Scientist: The target is a VOC family protein from Alkalicoccobacillus: MTIDWQKSGTHIGIAVHSIHNAKNFYMKKLGLTWIKEEVVLNQGVKIAFLKAGPIVIELIEPLRKDHTVSKFLHTNGEGIHHLALGVSNLKETMNNLVREGVSFVSNQVDVGADQAQIAFITPRQSHGVLLELCQKPSLEE

The starting minibinder is: SRRRRLRRLARRQFRGADELRDPDDAAEMRRVARQARRLLAKARNDEYVDVAFEYLRTELEDRAESDDPEVRRIGRRLLRPRDDDDDDDR

Predicted starting complex, target first:
Amino acid sequence: MTIDWQKSGTHIGIAVHSIHNAKNFYMKKLGLTWIKEEVVLNQGVKIAFLKAGPIVIELIEPLRKDHTVSKFLHTNGEGIHHLALGVSNLKETMNNLVREGVSFVSNQVDVGADQAQIAFITPRQSHGVLLELCQKPSLEE
Amino acid sequence: SRRRRLRRLARRQFRGADELRDPDDAAEMRRVARQARRLLAKARNDEYVDVAFEYLRTELEDRAESDDPEVRRIGRRLLRPRDDDDDDDR
Repeated sequence: MTIDWQKSGTHIGIAVHSIHNAKNFYMKKLGLTWIKEEVVLNQGVKIAFLKAGPIVIELIEPLRKDHTVSKFLHTNGEGIHHLALGVSNLKETMNNLVREGVSFVSNQVDVGADQAQIAFITPRQSHGVLLELCQKPSLEE
Repeated sequence: SRRRRLRRLARRQFRGADELRDPDDAAEMRRVARQARRLLAKARNDEYVDVAFEYLRTELEDRAESDDPEVRRIGRRLLRPRDDDDDDDR
């Protein structure tokens, strides 16, 4: 079976204490293109979307003290929180991967930024990297 | 209630933007206040209301530490308890 990997939804998530403070480095010094900023209520985060050529970077600032990103920051400091890989059909991909012995953090699909459907693979299976599978909504483009 | 407190703080921030001479700063402060109200409208439970409240509070904290003294003064004022506001707060 072949997973249909997508550019859409693929990104690097970087945990930061403050998107406001981080903007000086990424936008002014590195000159990355700021795309937008979004608050994701169900995830308790604010996310800034930046682009470096083909690479999408999400700066993630927690808005809840007990959220996983807040715990990540407390334990590790600022840094790469996850790598997201775009897929065309999240539920089907999850089912196929479970049959191959892949474990997900939760068996339920969640909603992330841009109304994307997301799921996380346990980092033990991915060499310590928190992998997100990310399906962006099907739009007319 | 939590919703009422958020609405009140967002209104204070929207009005506070009138005190800023820089139109870009004023516009951004208004956008944040409007965004907080939109988030409140989407929040289906108290946990989501708390996230929307934290969004507005962190934006004000950033302003309270701004290098621009006008922005800093307004941010610090809006973070203080309400009972010292003028009589036009309703």

Colleague: The structures and binding effects are all predicted from computer models, not measured.

Scientist: Weaker or stronger: the binder with K42R, E47D, V51I and E54P?

Colleague: Much weaker, by prediction, so the starting design remains the parent, the best design so far. In its third helix, E47 pairs with target R64, V51 nestles among target L41, G44, L63 and R64, and E54 rests on target L63. The variant cannot be placed reliably. Proline may disrupt that helix, but no edit can be singled out.

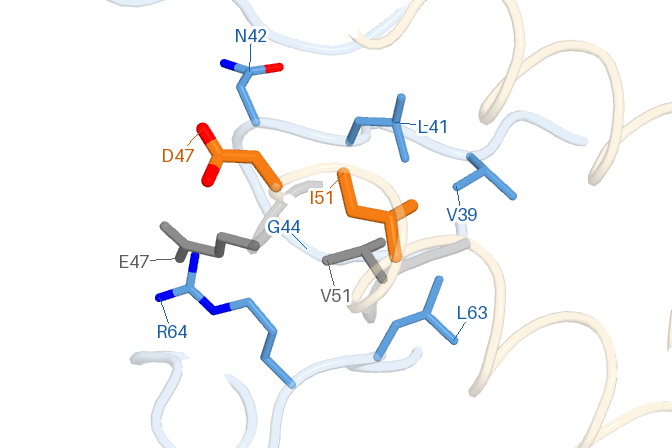
V51I and E47D overlaid on the parent's pose, with old side chains gray, new ones orange, and target residues including L41, L63 and R64 blue. Only one of the repeated predictions is pictured each time, with dashes for its possible hydrogen bonds; the text follows the consensus of the predictions, so the two can differ.

Scientist: Is E47L likely to make the binder stickier toward the target?

Colleague: No, likely less sticky. Leucine still lies against target R64 but cannot form glutamate's salt bridge, a pairing of opposite charges. A nonpolar group may be a poor neighbor for that charged residue. The parent keeps E47.

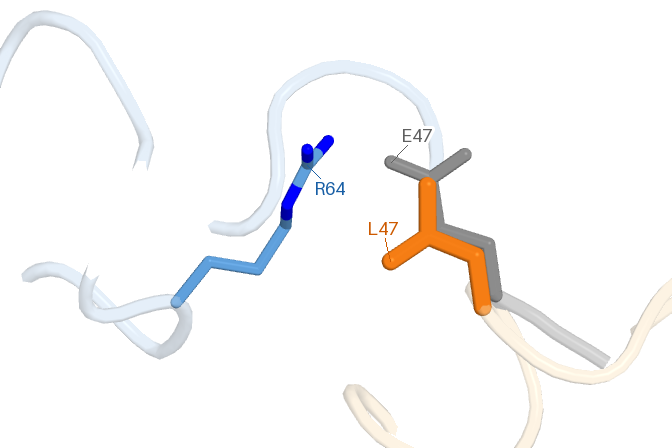
Binder edit E47L beside target R64.

Scientist: Is the Y48Q variant predicted to improve on the parent?

Colleague: Yes, an improvement, and it becomes the parent. The tyrosine in helix 3 touches target L41 and N42, whereas glutamine keeps only L41. Binder E47 also ends up near the like-charged target D66. Neither change explains the gain, though a slimmer polar side chain may be easier to accommodate.

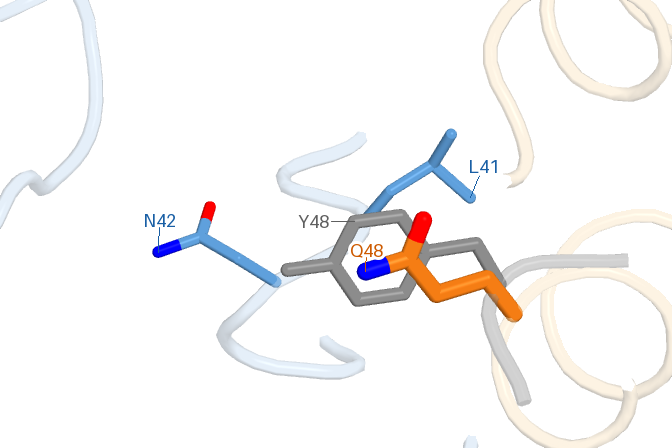
Binder edit Y48Q with target L41 and N42.

Scientist: Weaker or stronger with Q48I?

Colleague: Far weaker in the prediction, so Q48 stays. Glutamine leans on target L41, while the isoleucine variant has no dependable binding position. Isoleucine might seem a natural partner for leucine, but it branches close to the backbone and may fit poorly here.

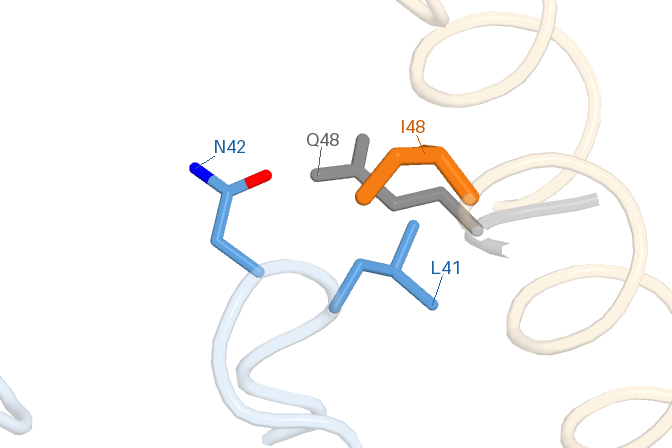
Binder edit Q48I with target L41 and N42.

Scientist: Is E47D alone likely to make the binder stickier?

Colleague: No, likely unchanged, and the parent stands. Glutamate forms a salt bridge with target R64 but sits near the negative target D66. The shorter aspartate only grazes R64 and is no longer close to D66, so it may give up an attraction and a repulsion together.

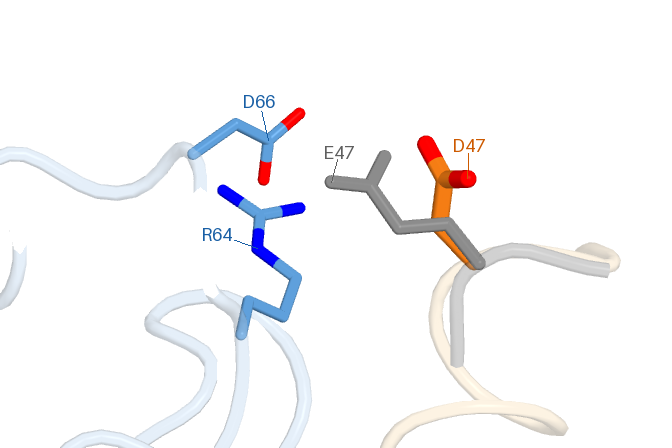
Binder edit E47D with target R64 and D66.

Scientist: Is Q35Y predicted to be an improvement on the parent?

Colleague: Yes, an improvement, carried forward alongside Y48Q. Glutamine at this position in helix 2 has no lasting contact with the target. Tyrosine lies against target V39 and hydrogen bonds to its backbone. A ring tipped with a hydroxyl plausibly suits a spot that offers both a nonpolar side chain and an accessible backbone group.

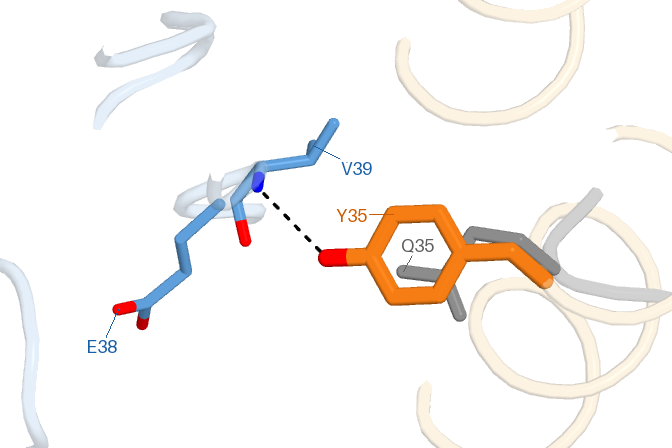
Binder edit Q35Y with target E38 and V39.

Scientist: Weaker or stronger: this new parent with E47D?

Colleague: Neither, as modelled, so E47 stays. Aspartate loses the salt bridge to target R64 and makes no consistent contact in its place. That suggests the bridge itself is dispensable. Since leucine fares worse, retaining an acidic or polar residue may matter more.

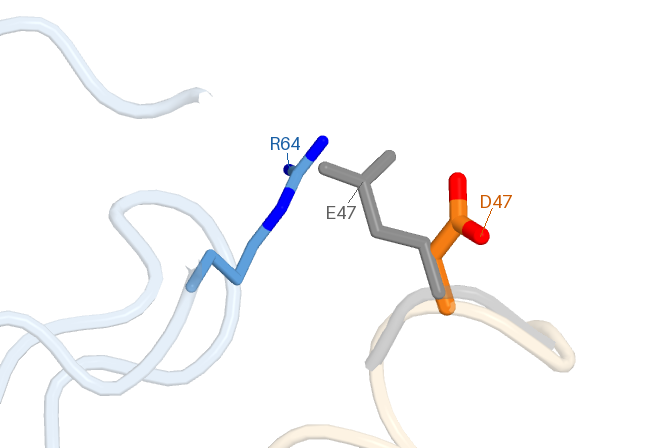
Binder edit E47D beside target R64.

Scientist: Is L39K likely to make the binder stickier?

Colleague: No, likely less sticky, and it is dropped. Binder L39, in helix 2, sits against target V39 and L41. Lysine keeps both contacts and even adds a hydrogen bond to the backbone of target V39. The cost of bringing a charge against this nonpolar patch probably outweighs the extra bond.

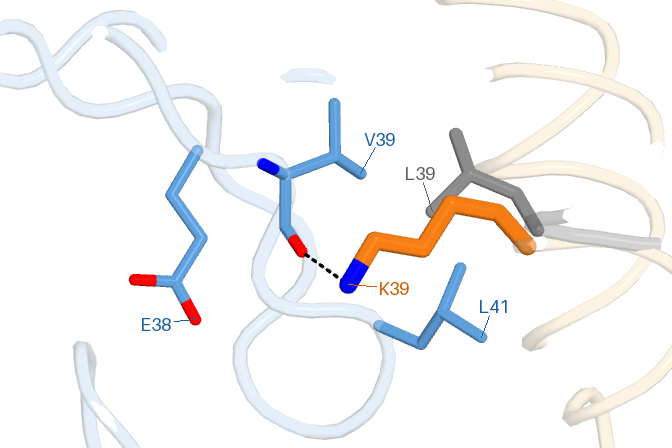
Binder edit L39K with target E38, V39 and L41.

Scientist: Is the variant with L39S, E47W, Q48V and Y55D predicted to improve on the parent?

Colleague: No, a large step backward, with no trustworthy placement on the target. In the parent, which stays, L39 covers target V39 and L41, and Y55 in helix 3 meets target V39 and K46. Serine and aspartate offer much less nonpolar surface, which could hurt, but the other edits may contribute too.

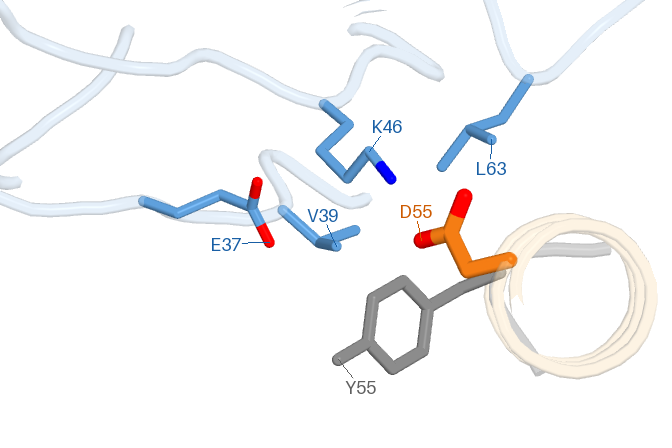
Binder edit Y55D overlaid on the parent's pose, with target E37, V39, K46 and L63.

Scientist: Weaker or stronger: the binder with Q48E?

Colleague: Neither, by prediction, and Q48 is retained. Glutamate has nearly the shape of glutamine and likewise touches target L41, so its charge appears tolerated. Binder E47 loses its close packing against target R64, with no evident net cost.

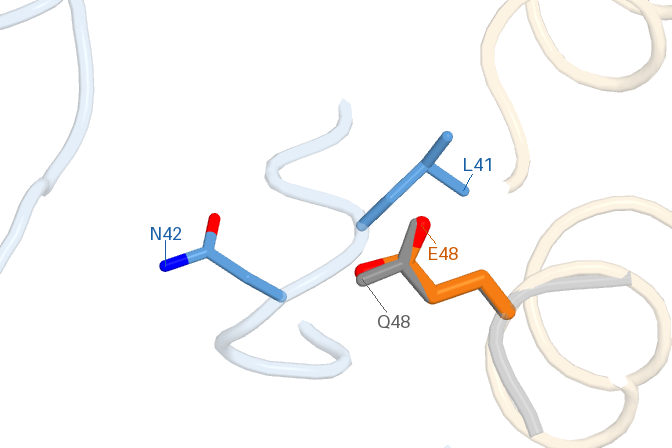
Binder edit Q48E with target L41 and N42.

Scientist: Are L39Y, E47L, A52S and Y55F together likely to make it stickier?

Colleague: No, likely far less sticky, and none is kept. The bound arrangement is too uncertain to give new contacts. The edits enlarge binder L39 beside target V39 and L41, add polarity where binder A52 skims target L41, and remove the hydroxyl from binder Y55. E47L is unfavorable alone, but its share here is unknown.

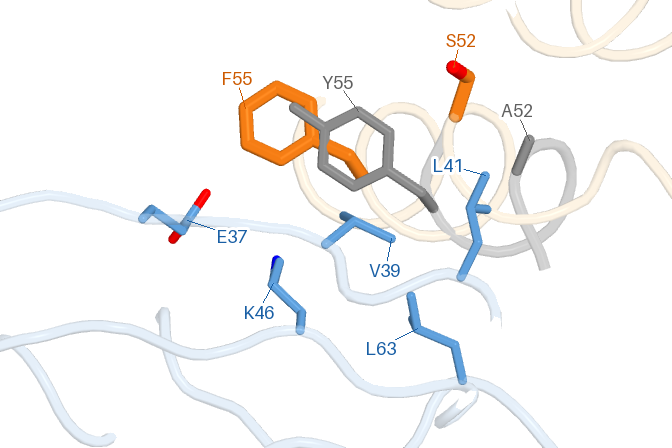
Binder edits Y55F and A52S overlaid on the parent's pose, with target residues including V39, L41 and K46.

Scientist: Is the combination of K42M, E54M, T58Y and E59Q predicted to improve on the parent?

Colleague: No, a large step backward, so the parent holds. Binder M42 and Y58 turn glancing contacts into fuller ones with target L41 and L63 respectively, and M54 still meets target L63. However, binder E59 in helix 3 forms a salt bridge with target K46, which neutral glutamine only brushes. That loss may contribute, and the added packing does not rescue the variant.

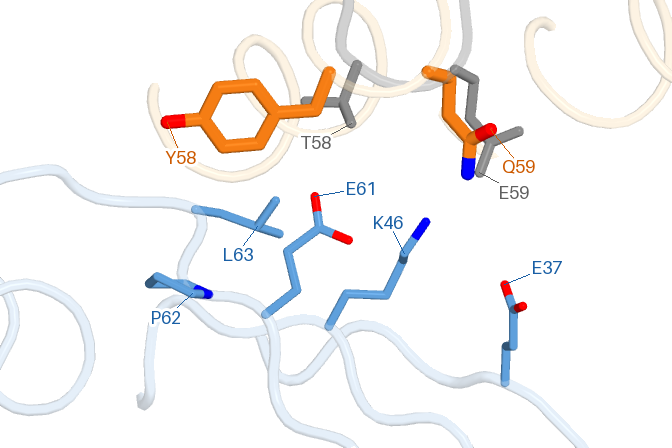
Binder edits T58Y and E59Q with target residues including E37, K46 and L63.

Scientist: Weaker or stronger with K42D, Q48V, V51Y and D62K?

Colleague: Predicted to be much weaker, and all are discarded. The model cannot settle on a binding position. Binder V51 is surrounded by target L41, G44, L63 and R64, where tyrosine may be too bulky. Q48V also introduces isoleucine's kind of branching beside target L41. Neither explanation is isolated here.

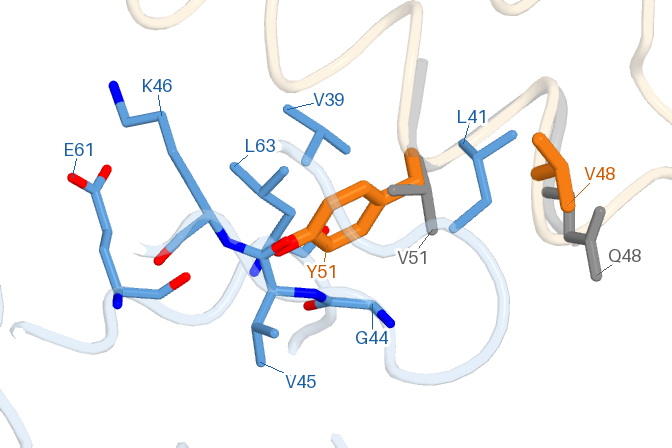
Binder edits V51Y and Q48V overlaid on the parent's pose, with target residues including L41, G44 and L63.

Scientist: Are K42M, E47W, Q48V and D62S likely to make the binder stickier?

Colleague: No, likely much less sticky, leaving the parent in place. Its E47, Q48 and D62 meet target R64, L41 and H20 respectively, while the variant's contacts cannot be assigned with confidence. Losing the acid at 47 and branching at 48 both echo unfavorable single edits, so they are plausible causes.

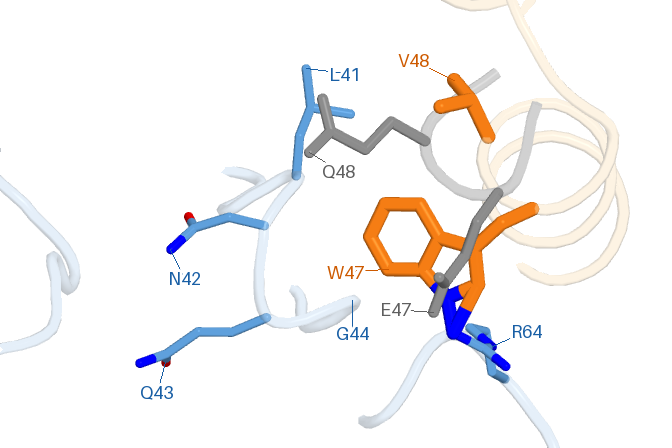
Binder edits E47W and Q48V with target residues including L41, N42 and R64.

Scientist: Is the variant with Y35K, Q48M, E54D and T58I expected to improve on the parent?

Colleague: No, a large step backward, and it is set aside. It removes the binder's tyrosine from target V39 and shortens the glutamate that reaches target L63. Either could matter, but without a reliable model of the complex their effects cannot be separated from those of Q48M and T58I.

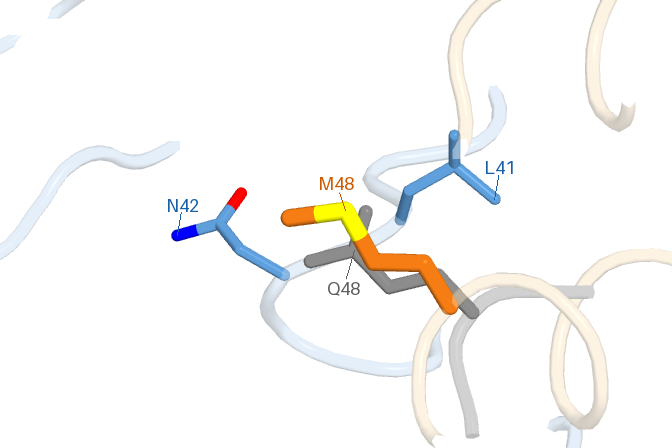
Binder edit Q48M with target L41 and N42.

Scientist: Weaker or stronger: the binder with A52V, T58S, D62N and G75A?

Colleague: Stronger, as predicted, and all four pass into the parent. In helix 3, T58 only skims target K46, E61 and L63, whereas serine hydrogen bonds to E61. Its smaller side chain may let the hydroxyl turn toward that acid. Binder V52 still just grazes target L41, N62 keeps the contact with target H20, and position 75 in helix 4 has no persistent contact before or after. The new bond is a plausible contributor, but the gain belongs to the set.

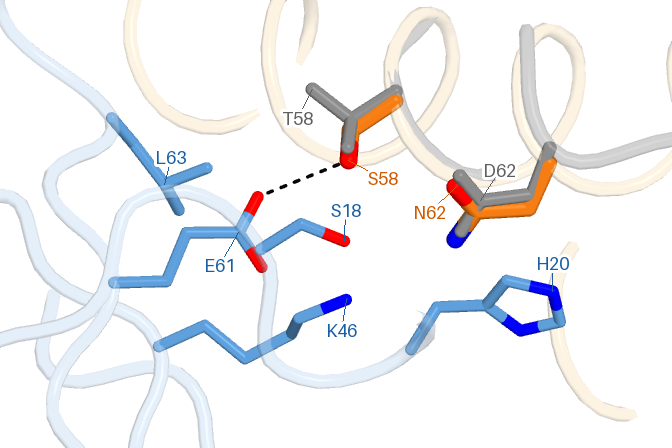
Binder edits D62N and T58S with target residues including H20, K46 and E61.

Scientist: Are Y35F, L39V, K42R and E59Y likely to make it stickier?

Colleague: No, likely far less sticky, so the parent is unchanged. No convincing bound arrangement emerges. Phenylalanine lacks the hydroxyl for bonding to the backbone of target V39, valine has less reach toward target V39 and L41, and tyrosine cannot form a salt bridge with target K46. These losses may add up.

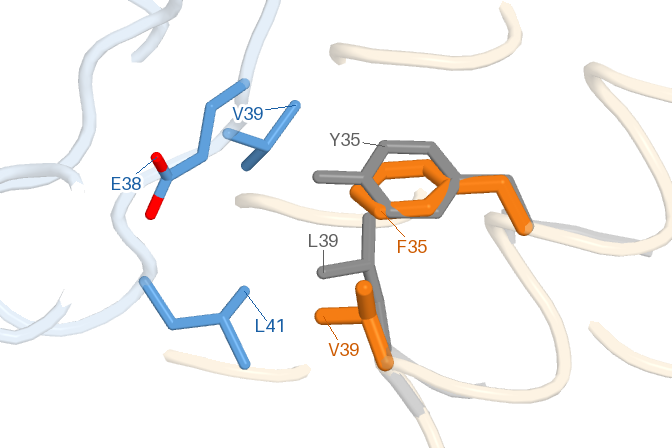
Binder edits Y35F and L39V overlaid on the parent's pose, with target E38, V39 and L41.

Scientist: Is E59M predicted to improve on the parent?

Colleague: No, a step backward, and E59 stays. Methionine removes a negative charge near target E37, but it also gives up the salt bridge to target K46, which it scarcely reaches. The attraction seems to be worth more than relief from the repulsion.

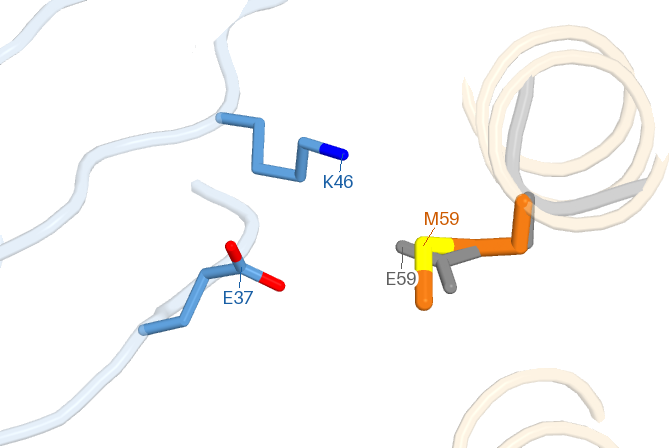
Binder edit E59M with target E37 and K46.

Scientist: Weaker or stronger with Y35M?

Colleague: Weaker in the prediction, so Y35 stays. Methionine retains neither the packing against target V39 nor the hydrogen bond to its backbone. Like the original glutamine, this flexible side chain apparently cannot stand in for the ring and its hydroxyl.

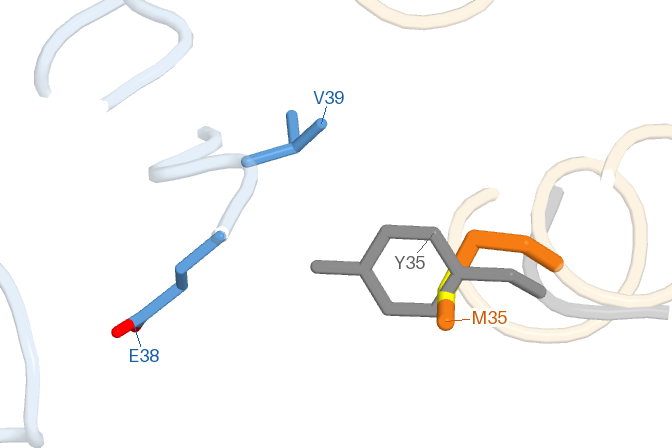
Binder edit Y35M with target E38 and V39.

Scientist: Which design is best overall?

Colleague: The one carrying Q35Y, Y48Q, A52V, T58S, D62N and G75A. It is predicted to bind far better than the start, with a confidently modelled interface. Its sequence is: SRRRRLRRLARRQFRGADELRDPDDAAEMRRVARYARRLLAKARNDEQVDVVFEYLRSELENRAESDDPEVRRIARRLLRPRDDDDDDDR

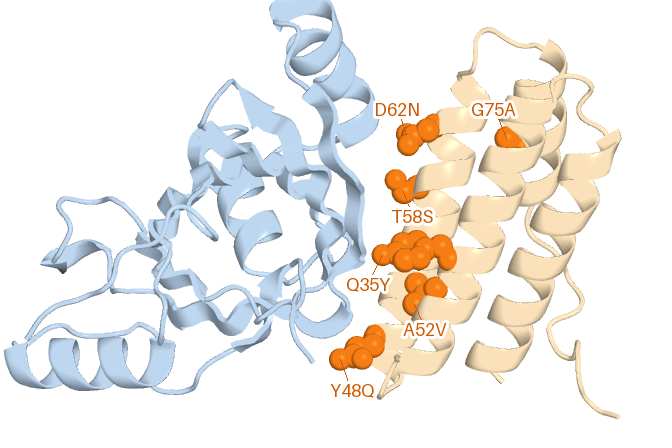
The whole final complex, with the target pale blue, the binder pale orange, and side chains that differ from the start as orange spheres.

Scientist: What does this target want from a binder?

Colleague: The predictions favor nonpolar cover for target V39 and L41, with polar partners around it. On the binder's helix 2, that means tyrosine at 35, which also bonds to the target backbone, and leucine at 39. On helix 3, compact V51 and aromatic Y55 extend that cover and E54 meets target L63, though none is varied alone.

They also favor glutamate at binder position 59 for target K46, glutamine or glutamate at 48 beside target L41, and either acid at 47. Serine at 58 facing target E61 and asparagine at 62 against target H20 are supported only as part of a group.

The substitutions they argue against individually are methionine at 35 or 59, lysine at 39, leucine at 47 and especially isoleucine at 48. Replacing several established contact residues at once also tends to cost a great deal of predicted binding.